A binder at this site has to satisfy two kinds of chemistry at once: aromatic side chains that favor burial, and polar and charged groups that need partners once water is displaced. The target is a solute-binding protein family 3/N-terminal domain-containing protein from Alphaproteobacteria, and the binder is a 92-residue miniprotein. All structures and binding outcomes here come from computation, not experiment.

Target sequence: MLFCLGLFCLSARAESKEVTIGMGNFAPYYIAEGETGIFTDIIAAVFHELPDYEPVFVFGRPNNRLWQDFSRRKVDAVSNLFDSVEVGGCRSDPVFRFRDVAITHVETELSLQKIEDLKGLNIIAFQGAKEFFGPEFSSIAQESIFSVASEPGVQAQALWDGRVDVSVGDLFIFLNSLKKISGNDASASMFKIHDILPVVYSRMGFWDDRLCAEFNRALQKIKDNGEYEKIYDRYLRLLGVEANLGS

Starting binder: MEELKEFVEELLEEYEETGELEDFVLQPVRDADGEVVIVLSPGNLGEYQPYSDSYVIPPDLDFDFDDFDFDDDEDEDEDLIAFLRALLEALE

Predicted starting complex, target first:
């Protein structure tokens, strides 16, 4: 052992444990190219506080297969684990925030203050939204013209084309789709955001209970120091929508 | 078409291997042109799955969805298996 001063000091230095983490496939939360995205950056920030562990991201799985890979032990951990999903392991504290909103064209001058204000509108939403948001939303959908989009781009396109009155779904997914449709910049100023839907969280799943507990502590650190919210804010800016989202 | 066929085959193979049918959703949705198409998706409607995989059932397929009873009774697996087998045959 040559320079073992380095060698197993090296061992001590280098004995971070690799943790394979199942990652989804929907931008801007997961971006495989460059290993970025909102959820990726949150996990990376948390693991930066955990020098004994090295995250290895495995991208490209849709939600149901993501959870199957974890359940079958193909990965050490999984992201985007919802409480309704029946798998084993340790579930972290809530990590991954979805911001579901109602979005209208500014020219309609609609002011939506609560879910009940959706009644009678022409609504487009994501698959399962009616069931997920529960009986109140489902009842309103029944009293409205209600459509389900085949994919995220369809919601943004339908609103862009004036085919619907309101789009209901995640803000960041909508803005990402809008950027693709506009081909240029800031078409988001044509739309008004209404925060009338509940916030949804998902979690990490781990097979290692000690890592799960350490993750929760590190997560709290990045929430307390403001880094968690800075990640979300950074992606709003990247999507070309800064101070005018609060309207 | 080929991805839809593969997905249906996966569902049937898992059922044959385990005796359990994995959840899927069949529903009408709007495509990019605003047209209604029927999709088959993994999972179920009660889960938050904003943008899972969806497989369009070709609108010109010679397949009568009305031939299948999807009552929400507890012994639905046999009806769902019959549906999947008929769909697979129509996709040939």
């Amino acid at each position: 052992m040559l320079f073992c001063l380095g060698l197993f000091c090296l061992s001590a230095r280098a004995e971070s444990k690799e943790v394979t983490i199942g990652m989804g496939n929907f931008a801007p939360y997961y971006i495989a190219e460059g290993e970025t995205g909102i959820f990726t950056d949150i996990i990376a920030a948390v693991f930066h506080e955990l020098p004994d562990y090295e995250p290895v991201f495995v991208f490209g799985r849709p939600n149901n297969r993501l959870w199957q890979d974890f359940s079958r032990r193909k990965v050490d951990a999984v992201s985007n684990l919802f409480d309704s999903v029946e798998v084993g392991g340790c579930r972290s504290d809530p990590v991954f925030r979805f911001r579901d909103v109602a979005i209208t064209h500014v020219e309609t001058e609609l002011s939506l203050q609560k879910i009940e204000d959706l009644k009678g509108l022409n609504i487009i939403a994501f698959q399962g939204a009616k069931e997920f948001f529960g009986p109140e939303f489902s009842s309103i959908a029944q009293e409205s013209i209600f459509s389900v989009a085949s994919e995220p781009g369809v919601q943004a396109q339908a609103l862009w084309d004036g085919r619907v009155d309101v789009s209901v779904g995640d803000l960041f997914i909508f803005l990402n789709s809008l950027k693709k449709i506009s081909g240029n910049d800031a078409s988001a100023s044509m739309f008004k955001i209404h925060d009338i839907l509940p916030v949804v969280y998902s979690r990490m799943g781990f097979w290692d209970d000690r890592l799960c507990a350490e993750f929760n502590r590190a997560l709290q650190k990045i929430k307390d120091n403001g880094e968690y919210e800075k990640i979300y804010d950074r992606y709003l800016r990247l999507l070309g929508v800064e101070a005018n989202l609060g309207s | 078409m080929e991805e839809l066929k593969e997905f249906v085959e996966e569902l049937l193979e898992e059922y044959e291997e385990t005796g359990e049918l994995e959840d899927f959703v069949l529903q009408p949705v709007r495509d990019a042109d605003g047209e209604v198409v029927i999709v088959l998706s993994p999972g179920n409607l009660g889960e938050y799955q904003p943008y899972s995989d969806s497989y369009v059932i070709p609108p010109d397929l010679d397949f009568d969805f009305d031939d299948f009873d999807f009552d929400d009774d507890e012994d639905e697996d046999e009806d769902l298996i019959a549906f999947l087998r008929a769909l697979l045959e129509a996709l040939e």

## Trial 1: Tyr51Ala

The binder's Tyr51, in a loop, lies against the target's Phe126, Glu151, Pro152 and Ile173 and hydrogen-bonds to Gln155. Replacing it with alanine is predicted to boost binding, and this becomes the running best. Ala51 meets the target's Phe26, while its neighbors Pro50 and Ser52 reach the target's Phe98 and Gln127, respectively. Removing the ring may let the loop settle better.

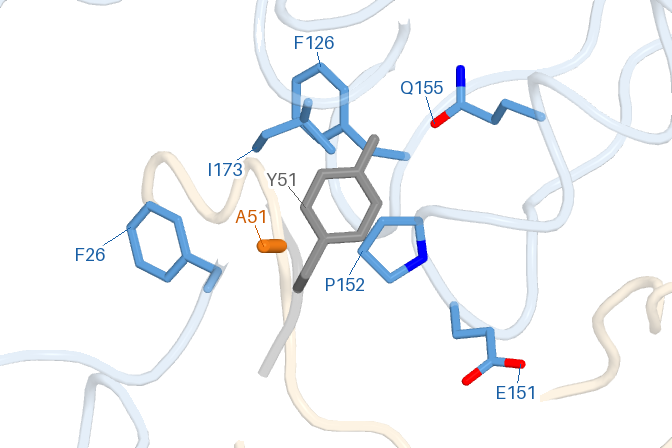
Tyr51Ala, with the old side chain gray, the new one orange, and target residues including Phe26 and Phe126 blue. Only one of the repeated predictions is pictured each time, with dashes for its possible hydrogen bonds; the description keeps to bonds found in a majority of the models.

## Trial 2: Tyr48Val

In the same binder loop, Tyr48 sits among the target's Phe82, Phe98, Phe126, Phe132 and Val200 and hydrogen-bonds to Asp100. Valine brings a large predicted loss, with no reliable pose. It is probably too short to fill this aromatic pocket, and it has no hydroxyl.

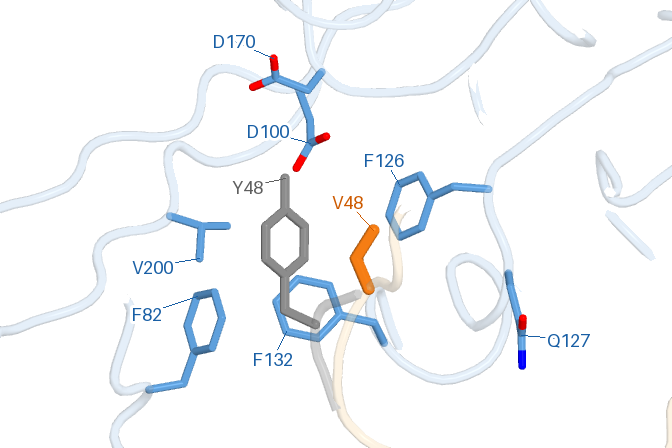
Tyr48Val laid onto the earlier pose, near the target's Phe82, Asp100 and Phe126.

## Trial 3: Ala51Leu

Leucine replaces the binder's Ala51, which touches the target's Phe26. Computed binding goes down sharply, and the complex cannot be modelled with confidence. A branched side chain may crowd the loop, though size cannot be everything, since tyrosine was accommodated.

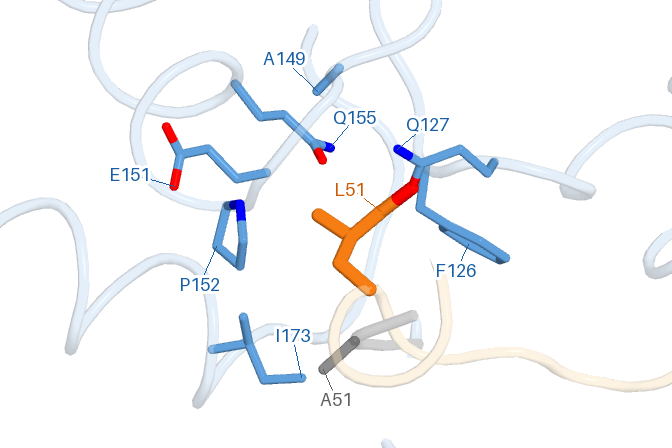
Ala51Leu, with the target's Phe126, Glu151 and Pro152.

## Trial 4: Glu10Leu and Glu47Tyr

Glu10, on the binder's first helix, forms a salt bridge with the target's Arg65, while loop residue Glu47 only grazes the target's Ser84 and Phe132. With both replaced, predicted binding is greatly reduced. Leu10 gives up the bridge. Tyr47 reaches the target's Phe82 and Phe132, but the binder's Tyr48 loses Phe82 and its hydrogen bond to Asp100. Either replacement could be responsible.

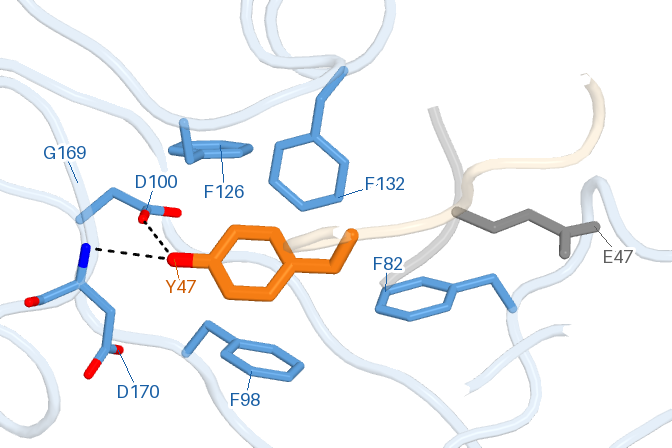
Glu47Tyr, with the old binder laid onto the new pose, near the target's Phe82 and Phe132.

## Trial 5: Ser41Lys

Ser41, on the binder's second strand, hydrogen-bonds to the target's Gln127. With lysine, predicted binding is essentially unchanged, so the running best stands. Lys41 and the binder's Val29 now rest against Gln127, perhaps offsetting the lost bond.

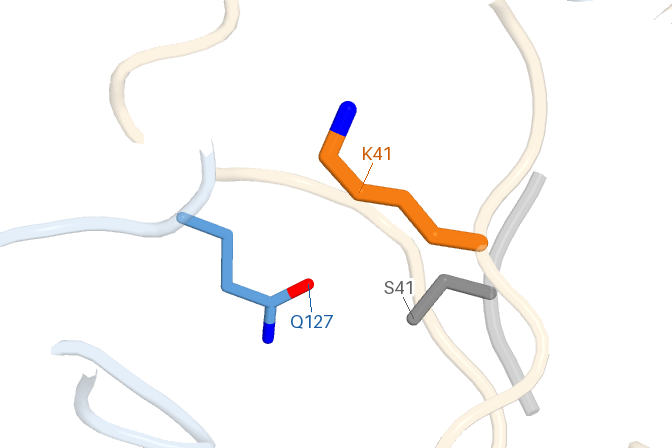
Ser41Lys beside the target's Gln127.

## Trial 6: Leu11Asn and Ala51Arg

The binder's helical Leu11 brushes the target's Arg65, and Ala51 contacts the target's Phe26. The double variant is far less likely to bind, by the model. Asn11 remains peripheral, while Arg51 meets the target's Phe126 and forms a salt bridge with Asp100. However, the binder's Tyr48 loses the target's Phe82 and Phe98, and its Arg30 loses backbone pairing with the target's Val148. Arginine may be intruding on the tyrosine's pocket, although its effect is not isolated.

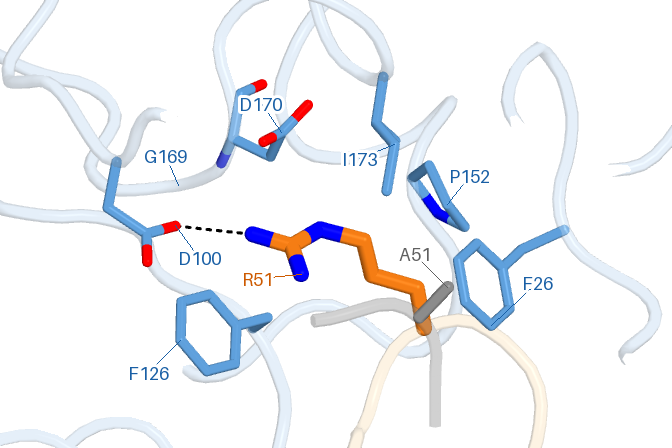
Ala51Arg, with the target's Phe26, Asp100 and Phe126.

## Trial 7: Tyr48Met

Methionine replaces the binder's Tyr48 amid the target's phenylalanines and Asp100. This is predicted to diminish binding severely, and no dependable pose emerges. Greater reach than valine apparently cannot substitute for a flat ring with a polar tip.

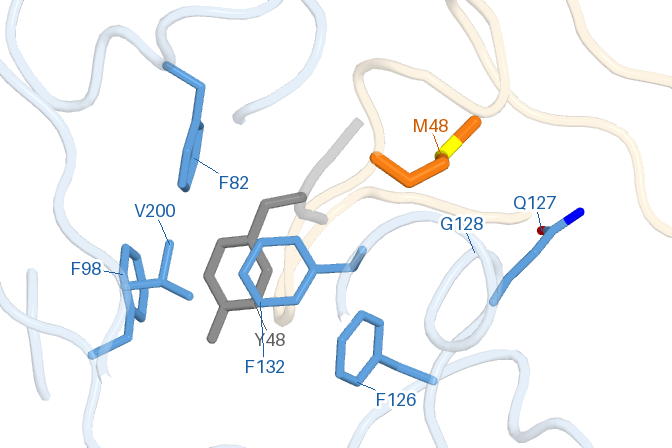
Tyr48Met, with the target's Phe82, Phe98, Phe126 and Phe132.

## Trial 8: Glu10Arg and Gln49Asn

The binder's Glu10 pairs with the target's Arg65, and loop residue Gln49 lightly contacts the target's Asn63, Phe126 and Gln127. The replacements give a large predicted loss and leave the binder's placement uncertain. Repulsion between arginines is plausible, but shortening residue 49 may also contribute.

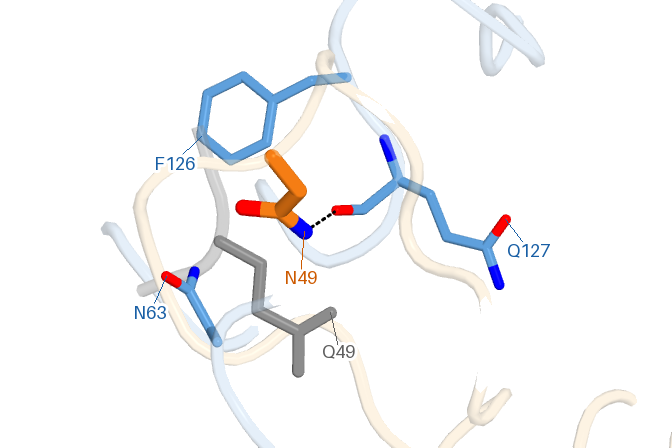
Gln49Asn, with the target's Asn63, Phe126 and Gln127.

## Trial 9: Tyr48Leu

Leucine takes the place of the binder's Tyr48 in the target's aromatic pocket. Computed binding falls steeply, again without a trustworthy pose. Hydrophobicity alone seems insufficient, though these variants cannot separate the ring's contribution from the hydroxyl's.

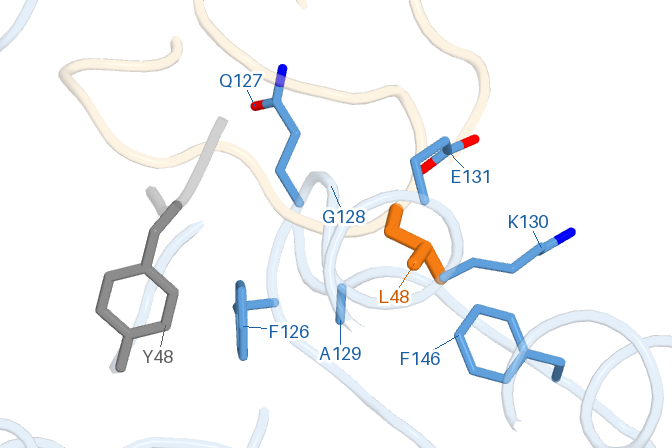
Tyr48Leu laid onto the earlier pose, near the target's Phe126, Gln127 and Glu131.

## Trial 10: Asp33Gln and Asp53His

Both positions lie in binder loops. Asp33 skims the target's Arg163, while Asp53 hydrogen-bonds to the target's Asn25 and rests on Pro62. Predicted binding stays about level, and neither replacement is kept. Gln33 remains marginal, and His53 bonds to the target's Glu151 instead, perhaps an even exchange.

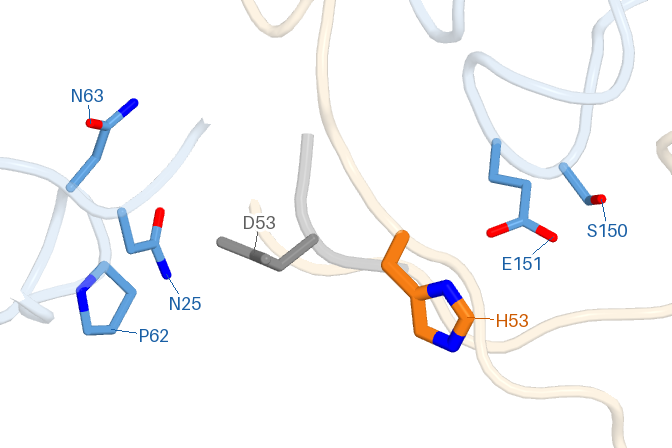
Asp53His, with the target's Asn25, Pro62 and Glu151.

## Trial 11: Ser54Glu

The binder's loop residue Ser54 hydrogen-bonds to the target's Gln127. Glutamate makes binding much less likely, by the model. The pose shifts, leaving Glu54 only just in reach of the target's Asn25 and Pro62, and the binder's Glu22 loses its salt bridge with the target's Arg65. Negative charge may be unwelcome near the target's Glu151.

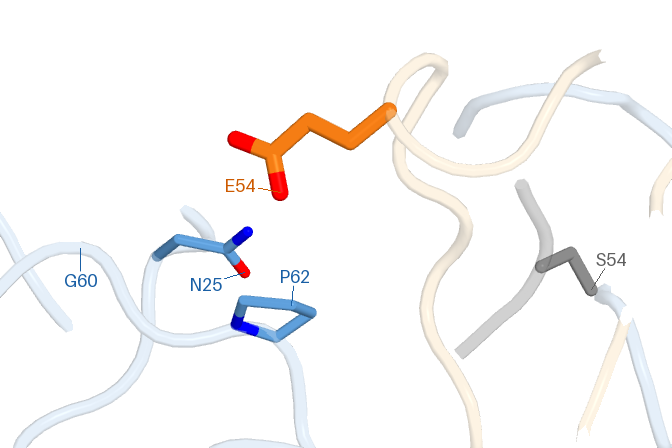
Ser54Glu, with the old binder laid onto the new pose, near the target's Asn25 and Pro62.

## Trial 12: Arg30Glu and Ala32Trp

Arg30, on the binder's first strand, pairs through its backbone with the target's Val148 and Ser150. Just beyond it, Ala32 makes a backbone hydrogen bond to the target's Arg163. Predicted binding is improved, and both replacements join Ala51 in the running best.

The backbone bonds survive. Glu30 adds a salt bridge with the target's Arg163 and touches Ile124. Trp32 spreads over the target's Glu151, Gly153, Val154, Gln157 and Ile181, also hydrogen-bonding to Glu151. Complementary charge and extra buried surface could each help, and the credit cannot be divided.

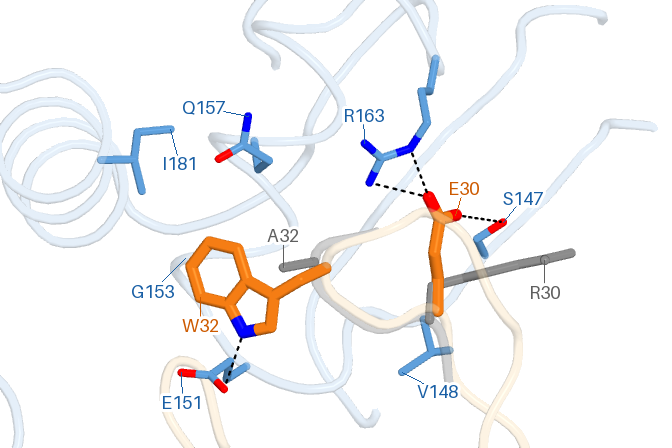
Arg30Glu and Ala32Trp, with the target's Val148, Glu151, Gln157, Arg163 and Ile181.

## Trial 13: Glu10Lys

Lysine replaces the binder's Glu10, the salt-bridge partner of the target's Arg65. A large predicted loss follows. Lys10 puts like charge beside Arg65, and this lone replacement supports a preference for an acid here, consistent with the leucine and arginine variants.

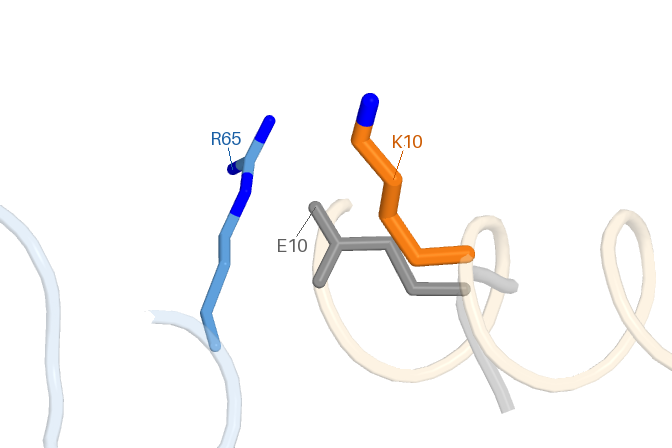
Glu10Lys beside the target's Arg65.

## Trial 14: Leu45Thr and Ser54Glu

The binder's loop residue Leu45 leans on the target's Glu131, and Ser54 now hydrogen-bonds to the backbone of the target's Ser150. Computed binding drops heavily, with no convincing pose. Glu54 alone produced a large predicted loss earlier, so little can be inferred about threonine.

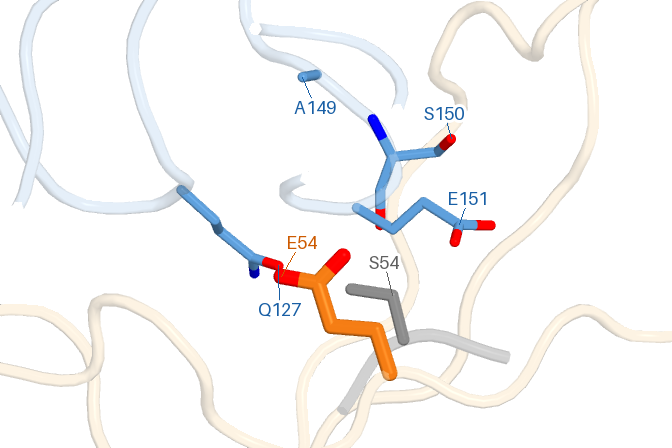
Ser54Glu, with the target's Gln127, Ser150 and Glu151.

## Trial 15: Pro42Lys

Pro42, on the binder's second strand, sits against the target's Asn64. Lysine is predicted to diminish binding greatly. Lys42 makes a backbone hydrogen bond to Asn64, but the binder's Gln27 and Ser41 both lose their bonds to the target's Gln127. Proline's rigidity may keep these neighbors aligned.

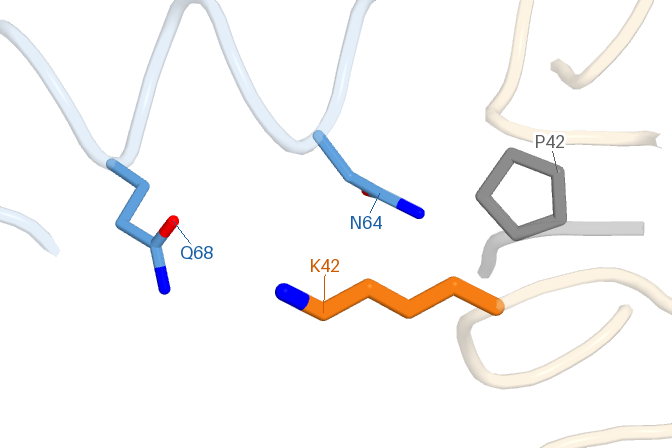
Pro42Lys, with the target's Asn64 and Gln68.

## Trial 16: Ser54Gln

Glutamine replaces the binder's Ser54, which bonds to the backbone of the target's Ser150. The result is a predicted gain and a new running best. Gln54 keeps that bond and adds others to the target's Gln127 and the backbone of Ala149. Glutamate is similar in size, so the difference probably lies in the amide, which is neutral and can donate hydrogen bonds as well as accept them.

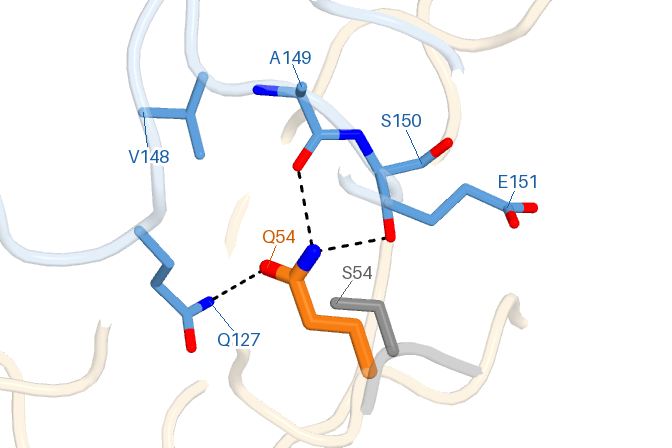
Ser54Gln, with the target's Gln127, Ala149 and Ser150.

## What this target wants

The overall best carries Arg30Glu, Ala32Trp, Tyr51Ala and Ser54Gln. Its predicted binding is far better than the start's, with a confidently modelled interface.

Final binder: MEELKEFVEELLEEYEETGELEDFVLQPVEDWDGEVVIVLSPGNLGEYQPASDQYVIPPDLDFDFDDFDFDDDEDEDEDLIAFLRALLEALE

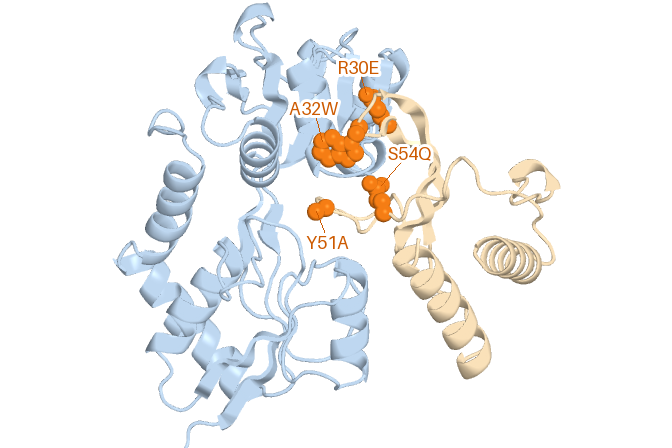
The final complex, with the target pale blue, the binder pale orange, and side chains that differ from the start as orange spheres.

The predictions favor tyrosine at binder position 48, filling the target's phenylalanine pocket and bonding to Asp100, with a small residue nearby at 51. They favor an acid at 10 facing the target's Arg65, proline at 42, and a neutral amide at 54 between the target's Gln127 and Ser150. The binder's first strand retains its backbone pairing with the target's Val148 and Ser150, with glutamate at 30 and tryptophan at 32 supported only as a pair. Binder positions 33, 41 and 53 appear more forgiving.

The predictions argue against aliphatic side chains at 48, bulk at 51, positive charge at 10, lysine at 42 and negative charge at 54. They also suggest caution with any new contact that comes at the expense of Tyr48's fit in its pocket.